User: The target is an HPt domain-containing protein from Tenacibaculum: MKKLPDLSKFDEICDNDADFKNQMINILKKEFPNEQKLFYESFEAKKYKETAEIVHKLKHKVNLLNLEDGYLLASEFEKKLLNGSIELSDDFIDILTKIEQFLKKI

The starting antibody Fv, with its heavy chain (HC) and light chain (LC) each numbered sequentially, is: VH: EVQLVQSGAEVKKPGESLKISCKGSGYLFTEFWIGWVRQMPGKGLEWMGIIYPEDSVIRYSPSFQGQVTISADKSITTAYLQWSSLKASDTAMYYCARSDGAIAFDYWGQGTLVTVSS VL: DIVMTQTPLSSPVTLGQPASISCRSSQSLDPGKAPVKLSWLQQRPGQPPRLLIYDNTYRASGVPDRFSGSGAGTDFTLKISRVEAEDVGVYYCMQNRKYPYTFGGGTKVEIK

In silico complex, binder last:
């Protein structure tokens, strides 16, 4: 994944309301660390159905941060997990790390 | 298990105030949005607005902005819908529903029937 | 605001036969690679709405596999492969792509 996260999609979703956009960003900063933790816990426990459910939630945040290719990768990873495969897991974890680093800077 | 339990039915006169409640349980209340939906007798569903109780971040539908107040008290895991002056046209069933931001309205309250008549 | 239009208004169906409900949005709900933010709700007589399908194609927990969602862009479909007596009720589509969230007008499924 070569593209870095950004905030450009929030304007459309929030209908160009800057105060609402900032409120949504703050919510994202609170929710992401918890969802990331749940991902690692379920993934390391090899509970792949539970992991797929968490990936489904996380991929919407991937999309909110304008990572469209990352969203597609997360969608494929979700399917792999439901079939018992961990293919793409390293790529998905890389996306999560980029998001984590981005959210700390803003 | 996730539950949203709403306050009981109300019969009011025009001009009276009213505050109805939606108590969430079985989940971490501050991690989810609560939305309010109106259903007028024999009609479909109308989204009124949504609140994130942790921060009291609220977004109203334009049709309801200024007509109702949405609020929450996270210490008792309860969201509220409130009118300062009811009209007969406010007669409807009102539902609360939970959203995690990705999945809109995955759990619904049982509804609160509000009847406003002179 | 995104207007959601459902057809038909009423769908009488013989038990065990399929039902198909259409929902059309005034704006695309599928902007390229982004998720399709369309949900289907079921409201049985005298009950609150219940989530059936989210993000166009994902069944909510406890929803039987006879329910399926499909579609893209502005045209979406809910299918019930074999209608059962418990499926009687009104079905709503809803978009949560953009505030304000909006519902379709509803489609009543009934047994003939």
């Amino acid at each position: 994944m070569k593209k870095l996260p950004d905030l450009s999609k929030f304007d459309e979703i929030c209908d160009n309301d800057a105060d609402f956009k900032n409120q949504m960003i703050n919510i994202l900063k609170k929710e992401f660390p918890n969802e990331q933790k749940l991902f690692y816990e379920s993934f390391e426990a090899k509970k792949y159905k539970e992991t797929a459910e968490i990936v489904h939630k996380l991929k919407h945040k991937v999309n909110l941060l304008n990572l469209e290719d990352g969203y597609l990768l997360a969608s494929e990873f979700e399917k792999k997990l439901l079939n018992g495969s961990i293919e793409l897991s390293d790529d998905f974890i890389d996306i999560l790390t980029k998001i984590e680093q981005f959210l700390k800077k803003i | 298990e996730v539950q949203l339990v709403q306050s009981g039915a109300e019969v009011k006169k025009p001009g009276e105030s009213l505050k109805i409640s939606c108590k969430g349980s079985g989940y971490l209340f501050t991690e989810f949005w609560i939305g309010w939906v109106r259903q007028m007798p024999g009609k479909g569903l109308e989204w009124m607005g949504i609140i994130y109780p942790e921060d009291s971040v609220i977004r109203y539908s334009p049709s309801f902005q200024g007509q109702v107040t949405i609020s929450a008290d996270k210490s008792i895991t309860t969201a509220y819908l409130q009118w300062s002056s009811l009209k007969a046209s406010d007669t409807a069933m009102y539902y609360c529903a939970r959203s995690d931001g990705a999945i809109a309205f995955d759990y619904w309250g049982q509804g609160t029937l509000v009847t406003v008549s002179s | 605001d995104i207007v959601m239009t459902q057809t038909p208004l009423s769908s009488p169906v013989t038990l065990g036969q399929p039902a198909s409900i259409s929902c059309r949005s005034s704006q695309s709900l599928d902007p390229g690679k982004a998720p399709v933010k369309l949900s289907w709700l079921q409201q049985r007589p005298g009950q609150p709405p219940r989530l059936l399908i989210y993000d166009n194609t994902y069944r909510a927990s406890g929803v039987p596999d006879r329910f399926s969602g499909s579609g893209a862009g502005t045209d979406f479909t809910l299918k019930i492969s074999r209608v059962e007596a418990e499926d009687v009720g009104v079905y709503y589509c809803m978009q949560n792509r953009k505030y304000p969230y909006t519902f379709g007008g509803g489609t009543k499924v009934e047994i003939k």

All structures and binding effects here are computed from modelled interfaces, not measured.

Relative to the starting design, would leucine in place of LC Asp55 be expected to raise or lower binding?

Expert: Lower it, most likely, and by a lot. LC Asp55, in CDR-L2, hydrogen bonds to target His60. Leucine has a similar shape but no polar atoms in its side chain, and the variant has no reliable predicted binding position. Losing that polar partner for the histidine is a plausible cause.

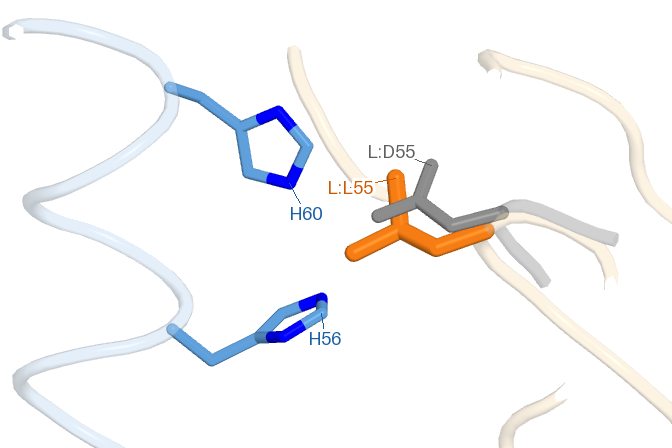
Leucine (orange) in place of LC Asp55 (gray), overlaid on the earlier design's pose, with target His56 and His60 (blue). Each close-up shows one of several predicted models, with close polar atoms joined by dashes; the description keeps to bonds found in a majority of the models.

User: How's binding affected by glycine in place of LC Ala34?

Expert: Positively, the prediction says. In CDR-L1, the alanine only grazes target Lys9 and Asn63, and glycine just as lightly brushes target Asn63 and Tyr71. These contacts don't explain the gain, though glycine may let the loop settle more comfortably. The design with LC Gly34 becomes the baseline for what follows.

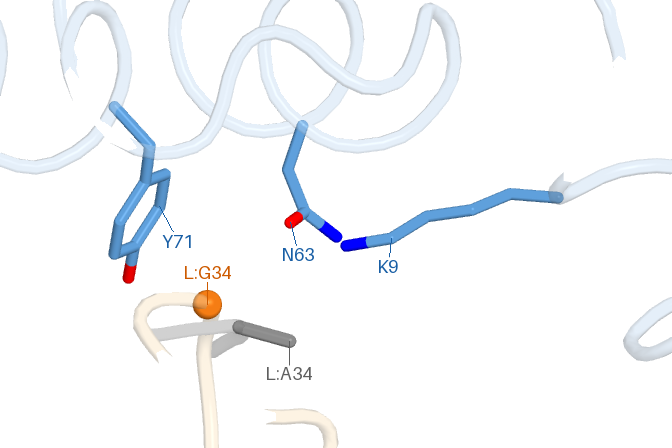
Glycine in place of LC Ala34, with target Lys9, Asn63 and Tyr71.

User: For phenylalanine in place of LC Pro35, which way does binding move, if at all?

Expert: Downward: predicted binding deteriorates sharply. This CDR-L1 proline nestles against target His60, Asn63 and Tyr71, whereas the phenylalanine variant yields no convincing complex. The aromatic ring may be too large for the spot, and the loop also loses proline's backbone constraint. Proline stays.

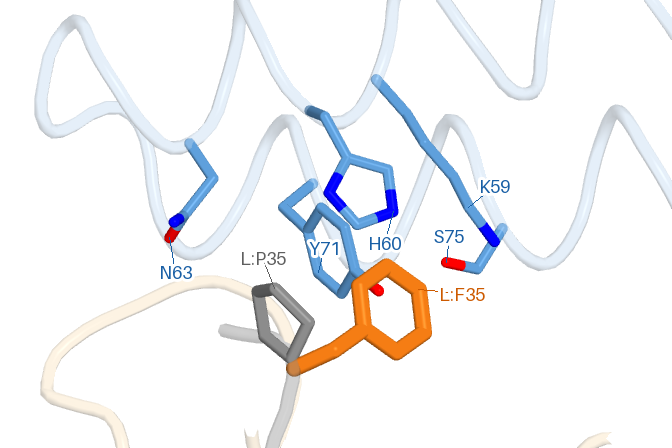
Phenylalanine in place of LC Pro35, overlaid on the earlier design's pose, with target Lys59, His60, Asn63, Tyr71 and Ser75.

User: Is the variant with valine in place of LC Gly32 worse at binding than the baseline?

Expert: Yes, it's predicted to be far worse. The glycine, also in CDR-L1, skims target Glu68, and valine makes no consistent contact with the target. So faint a contact hardly accounts for the drop. The loop may need a backbone shape that glycine adopts easily and branched valine resists.

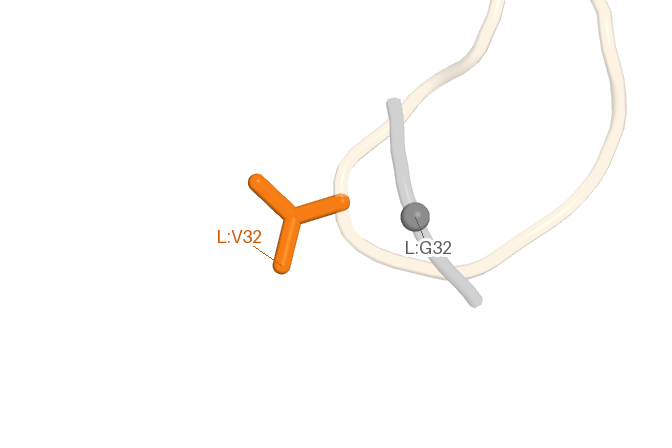
Valine in place of LC Gly32, with the earlier binder overlaid on the new pose and no target residue near enough to draw.

User: Would isoleucine in place of LC Asp55 be expected to raise or lower binding relative to the baseline?

Expert: Lower it substantially, according to the prediction. Aspartate's hydrogen bond to target His60 is impossible for isoleucine, and no dependable binding arrangement emerges. As with leucine, a hydrocarbon side chain seems a poor match for this polar site.

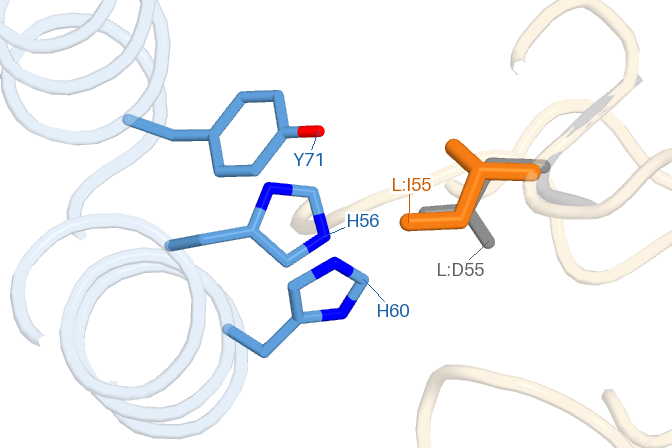
Isoleucine in place of LC Asp55, overlaid on the earlier design's pose, with target His56, His60 and Tyr71.

User: How's binding affected by tyrosine in place of LC Gly34?

Expert: Negatively, as modelled. Where glycine brushes target Asn63 and Tyr71, tyrosine rests against target Leu72. Elsewhere, HC Glu31 gains a salt bridge to target Lys57, and LC Asp55 a hydrogen bond to target Tyr71. However, LC Lys33 loses its packing with target Leu72, and LC Pro35 with target His60. The ring may cost its neighbours more than it adds, which fits glycine also outranking alanine here. The baseline keeps glycine.

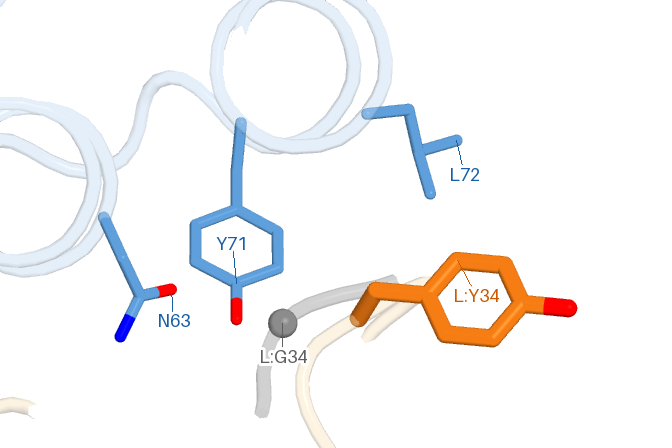
Tyrosine in place of LC Gly34, with target Asn63, Tyr71 and Leu72.

User: With serine in place of LC Asp55, what is the direction of any shift in binding?

Expert: Downward: computed binding falls steeply, and the variant cannot be placed on the target with any certainty. Serine can form hydrogen bonds, but it is shorter than aspartate and uncharged. Polarity alone appears insufficient to preserve the link to target His60.

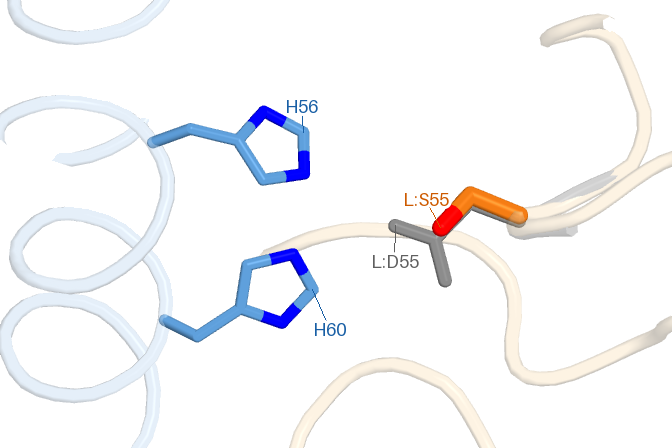
Serine in place of LC Asp55, overlaid on the earlier design's pose, with target His56 and His60.

User: Does glycine in place of LC Asp55 make binding worse than the baseline's?

Expert: Yes, much worse in the prediction. Glycine has no side chain to offer target His60, and again no trustworthy complex results. Since leucine, isoleucine, serine and glycine all fare badly, this position probably depends on the reach and charge of aspartate's carboxylate.

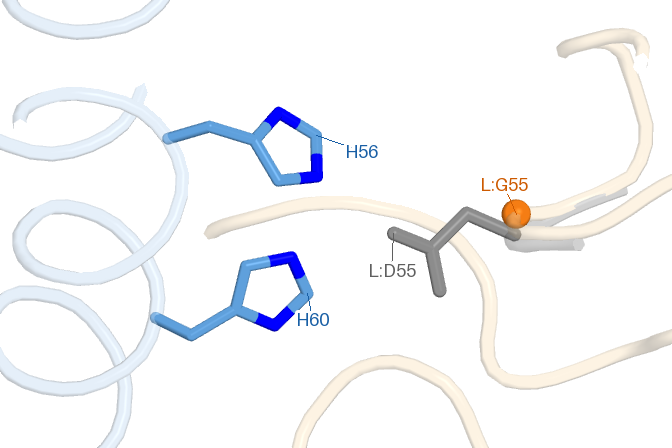
Glycine in place of LC Asp55, overlaid on the earlier design's pose, with target His56 and His60.

User: Against the baseline, should isoleucine in place of LC Pro35 raise or lower binding?

Expert: It's expected to lower it, though less than phenylalanine does. Isoleucine lies against target His60, Asn63 and Tyr71 just as proline does, so the contacts don't explain the loss. Both trials at this position suggest that proline's compact ring or its hold on the backbone matters.

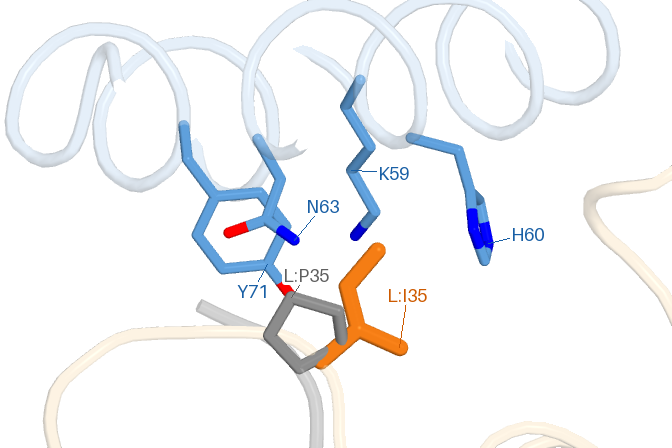
Isoleucine in place of LC Pro35, with target Lys59, His60, Asn63 and Tyr71.

User: How does glutamine in place of HC Arg59 affect binding?

Expert: Very negatively, by the prediction. In the baseline, this CDR-H2 arginine forms a salt bridge with target Asp17 and leans on target Phe20. With glutamine, the binding position becomes uncertain. Being neutral and shorter, glutamine cannot supply the salt bridge and may cover the aromatic ring less well. Arginine is retained.

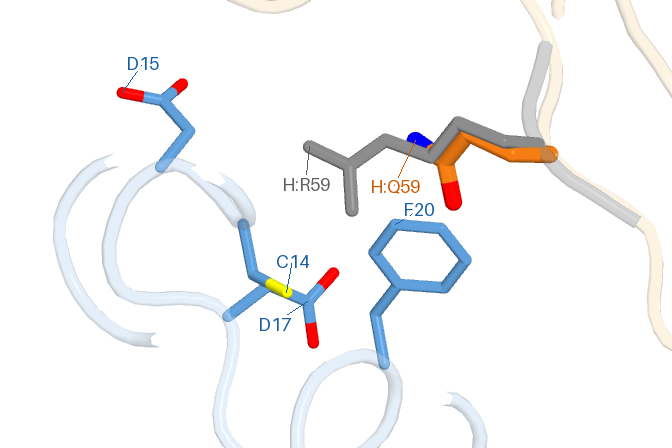
Glutamine in place of HC Arg59, overlaid on the earlier design's pose, with target Cys14, Asp15, Asp17 and Phe20.

User: For phenylalanine in place of LC Tyr99, which way does binding go, if either?

Expert: Downward: modelled binding weakens. The CDR-L3 tyrosine sits against target Phe20, and phenylalanine keeps that contact while also reaching target Ile13. The only chemical difference is the missing hydroxyl, and the contacts don't show why it matters. The baseline is unchanged.

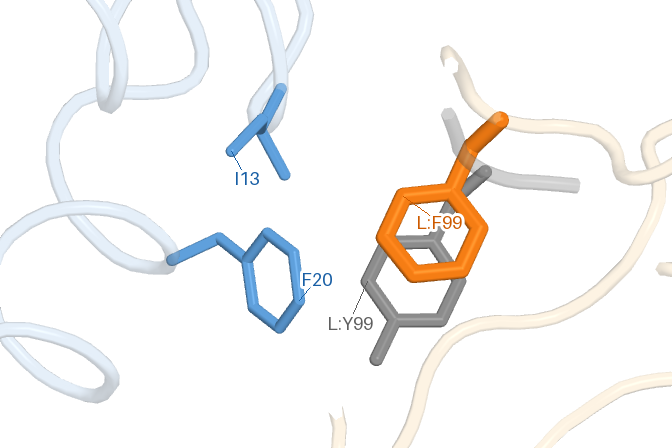
Phenylalanine in place of LC Tyr99, with target Ile13 and Phe20.

User: Is the variant with aspartate in place of LC Asn96 a worse binder than the baseline?

Expert: No, it's predicted to be better. Neither residue at this CDR-L3 position touches the target consistently, but contacts appear elsewhere. HC Asp100 and HC Ala102 now press against target Lys57, and LC Asp55 gains a hydrogen bond to target His56. The effect looks indirect, perhaps through a small loop adjustment or a better charge match with this lysine- and histidine-rich surface. LC Asp96 joins LC Gly34 in the baseline.

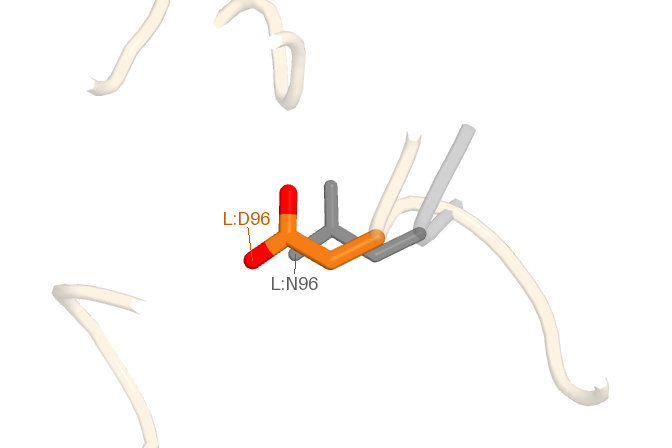
Aspartate in place of LC Asn96, with no target residue near enough to draw.

User: Relative to that baseline, would threonine in place of HC Asp100 be expected to raise or lower binding?

Expert: Lower it, and the predicted drop is large. The CDR-H3 aspartate lies against target Lys57, while threonine only grazes target Lys57 and His60. HC Ala102 also loses its contact with target Lys57, and LC Lys33 loses both its salt bridge to target Asp69 and its packing with target Leu72. HC Glu31 gains a backbone hydrogen bond to target Lys57 but comes close to the target's own Glu31 and Glu35, where like charges would repel. The aspartate, which stays, may help seat the whole antibody.

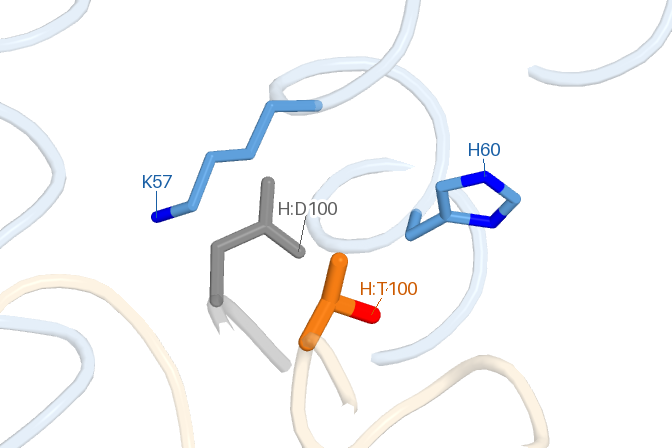
Threonine in place of HC Asp100, with target Lys57 and His60.

User: How's binding affected by aspartate in place of LC Pro31?

Expert: Positively, as computed. This CDR-L1 proline scarcely reaches target Lys9 and Glu68. Aspartate forms a salt bridge with target Lys9 and a hydrogen bond with target Asn63, so the gain probably comes from replacing marginal contacts with well-matched polar ones. LC Asp31 is carried into the baseline.

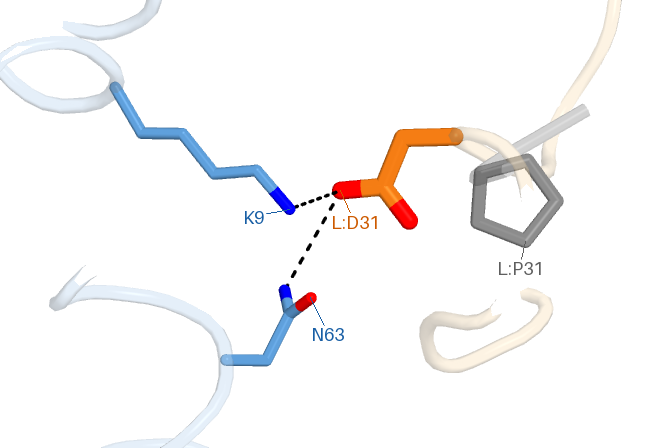
Aspartate in place of LC Pro31, with target Lys9 and Asn63.

User: With threonine in place of HC Leu28, what is the direction of any shift in binding?

Expert: No clear direction: predicted binding is about the same. Neither side chain at this CDR-H1 position keeps in contact with the target, which probably explains why the change matters so little. The baseline keeps leucine.

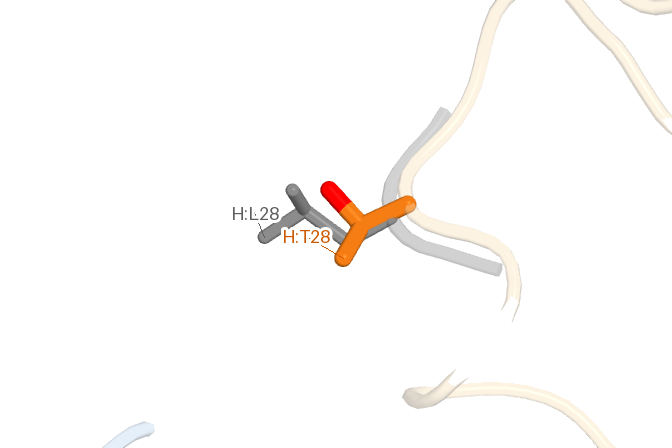
Threonine in place of HC Leu28, with no target residue near enough to draw.

User: Which design ranks highest overall?

Expert: The one combining LC Asp31, LC Gly34 and LC Asp96. It is predicted to bind far better than the starting design, and its interface is modelled with confidence. Its sequence is: VH: EVQLVQSGAEVKKPGESLKISCKGSGYLFTEFWIGWVRQMPGKGLEWMGIIYPEDSVIRYSPSFQGQVTISADKSITTAYLQWSSLKASDTAMYYCARSDGAIAFDYWGQGTLVTVSS VL: DIVMTQTPLSSPVTLGQPASISCRSSQSLDDGKGPVKLSWLQQRPGQPPRLLIYDNTYRASGVPDRFSGSGAGTDFTLKISRVEAEDVGVYYCMQDRKYPYTFGGGTKVEIK

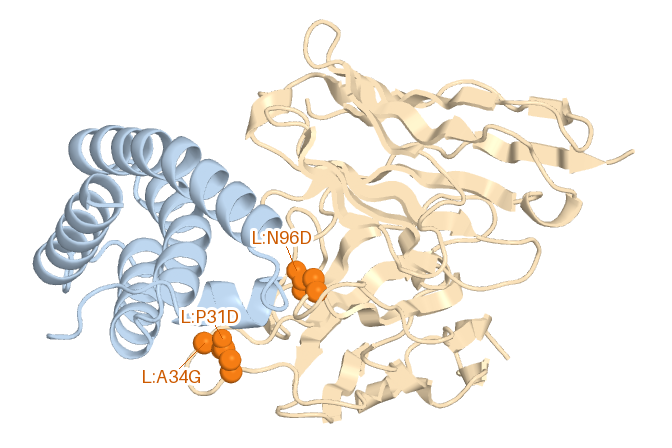
The whole final complex, with the target in pale blue, the binder in pale orange and the side chains that differ from the start as orange spheres.

User: What does this target want from a binder?

Expert: The predictions favor well-placed charged side chains: aspartate at LC 55 for target His56 and His60, aspartate at HC 100 beside target Lys57, aspartate at LC 31 for target Lys9 and Asn63, and arginine at HC 59 for target Asp17 and Phe20. They also favor aspartate at LC 96, apparently indirectly, and tyrosine over phenylalanine at LC 99. In CDR-L1 they prefer glycine at LC 32 and LC 34, with proline at LC 35 fitted against target His60, Asn63 and Tyr71.

Other parts of the modelled interface go untested by these trials. HC Trp33, Tyr52 and Val57 together cover the target's hydrophobic patch of Phe20, Met24 and Ile27. HC Asp55 pairs with target Lys30 and LC Lys33 with target Asp69, while LC Lys37 meets target His60, and LC Tyr54 and Tyr58 rest against target His56.

The predictions argue against neutral replacements for LC Asp55, HC Arg59 or HC Asp100, and against added bulk at LC 32, 34 or 35, even when a larger side chain picks up a contact of its own.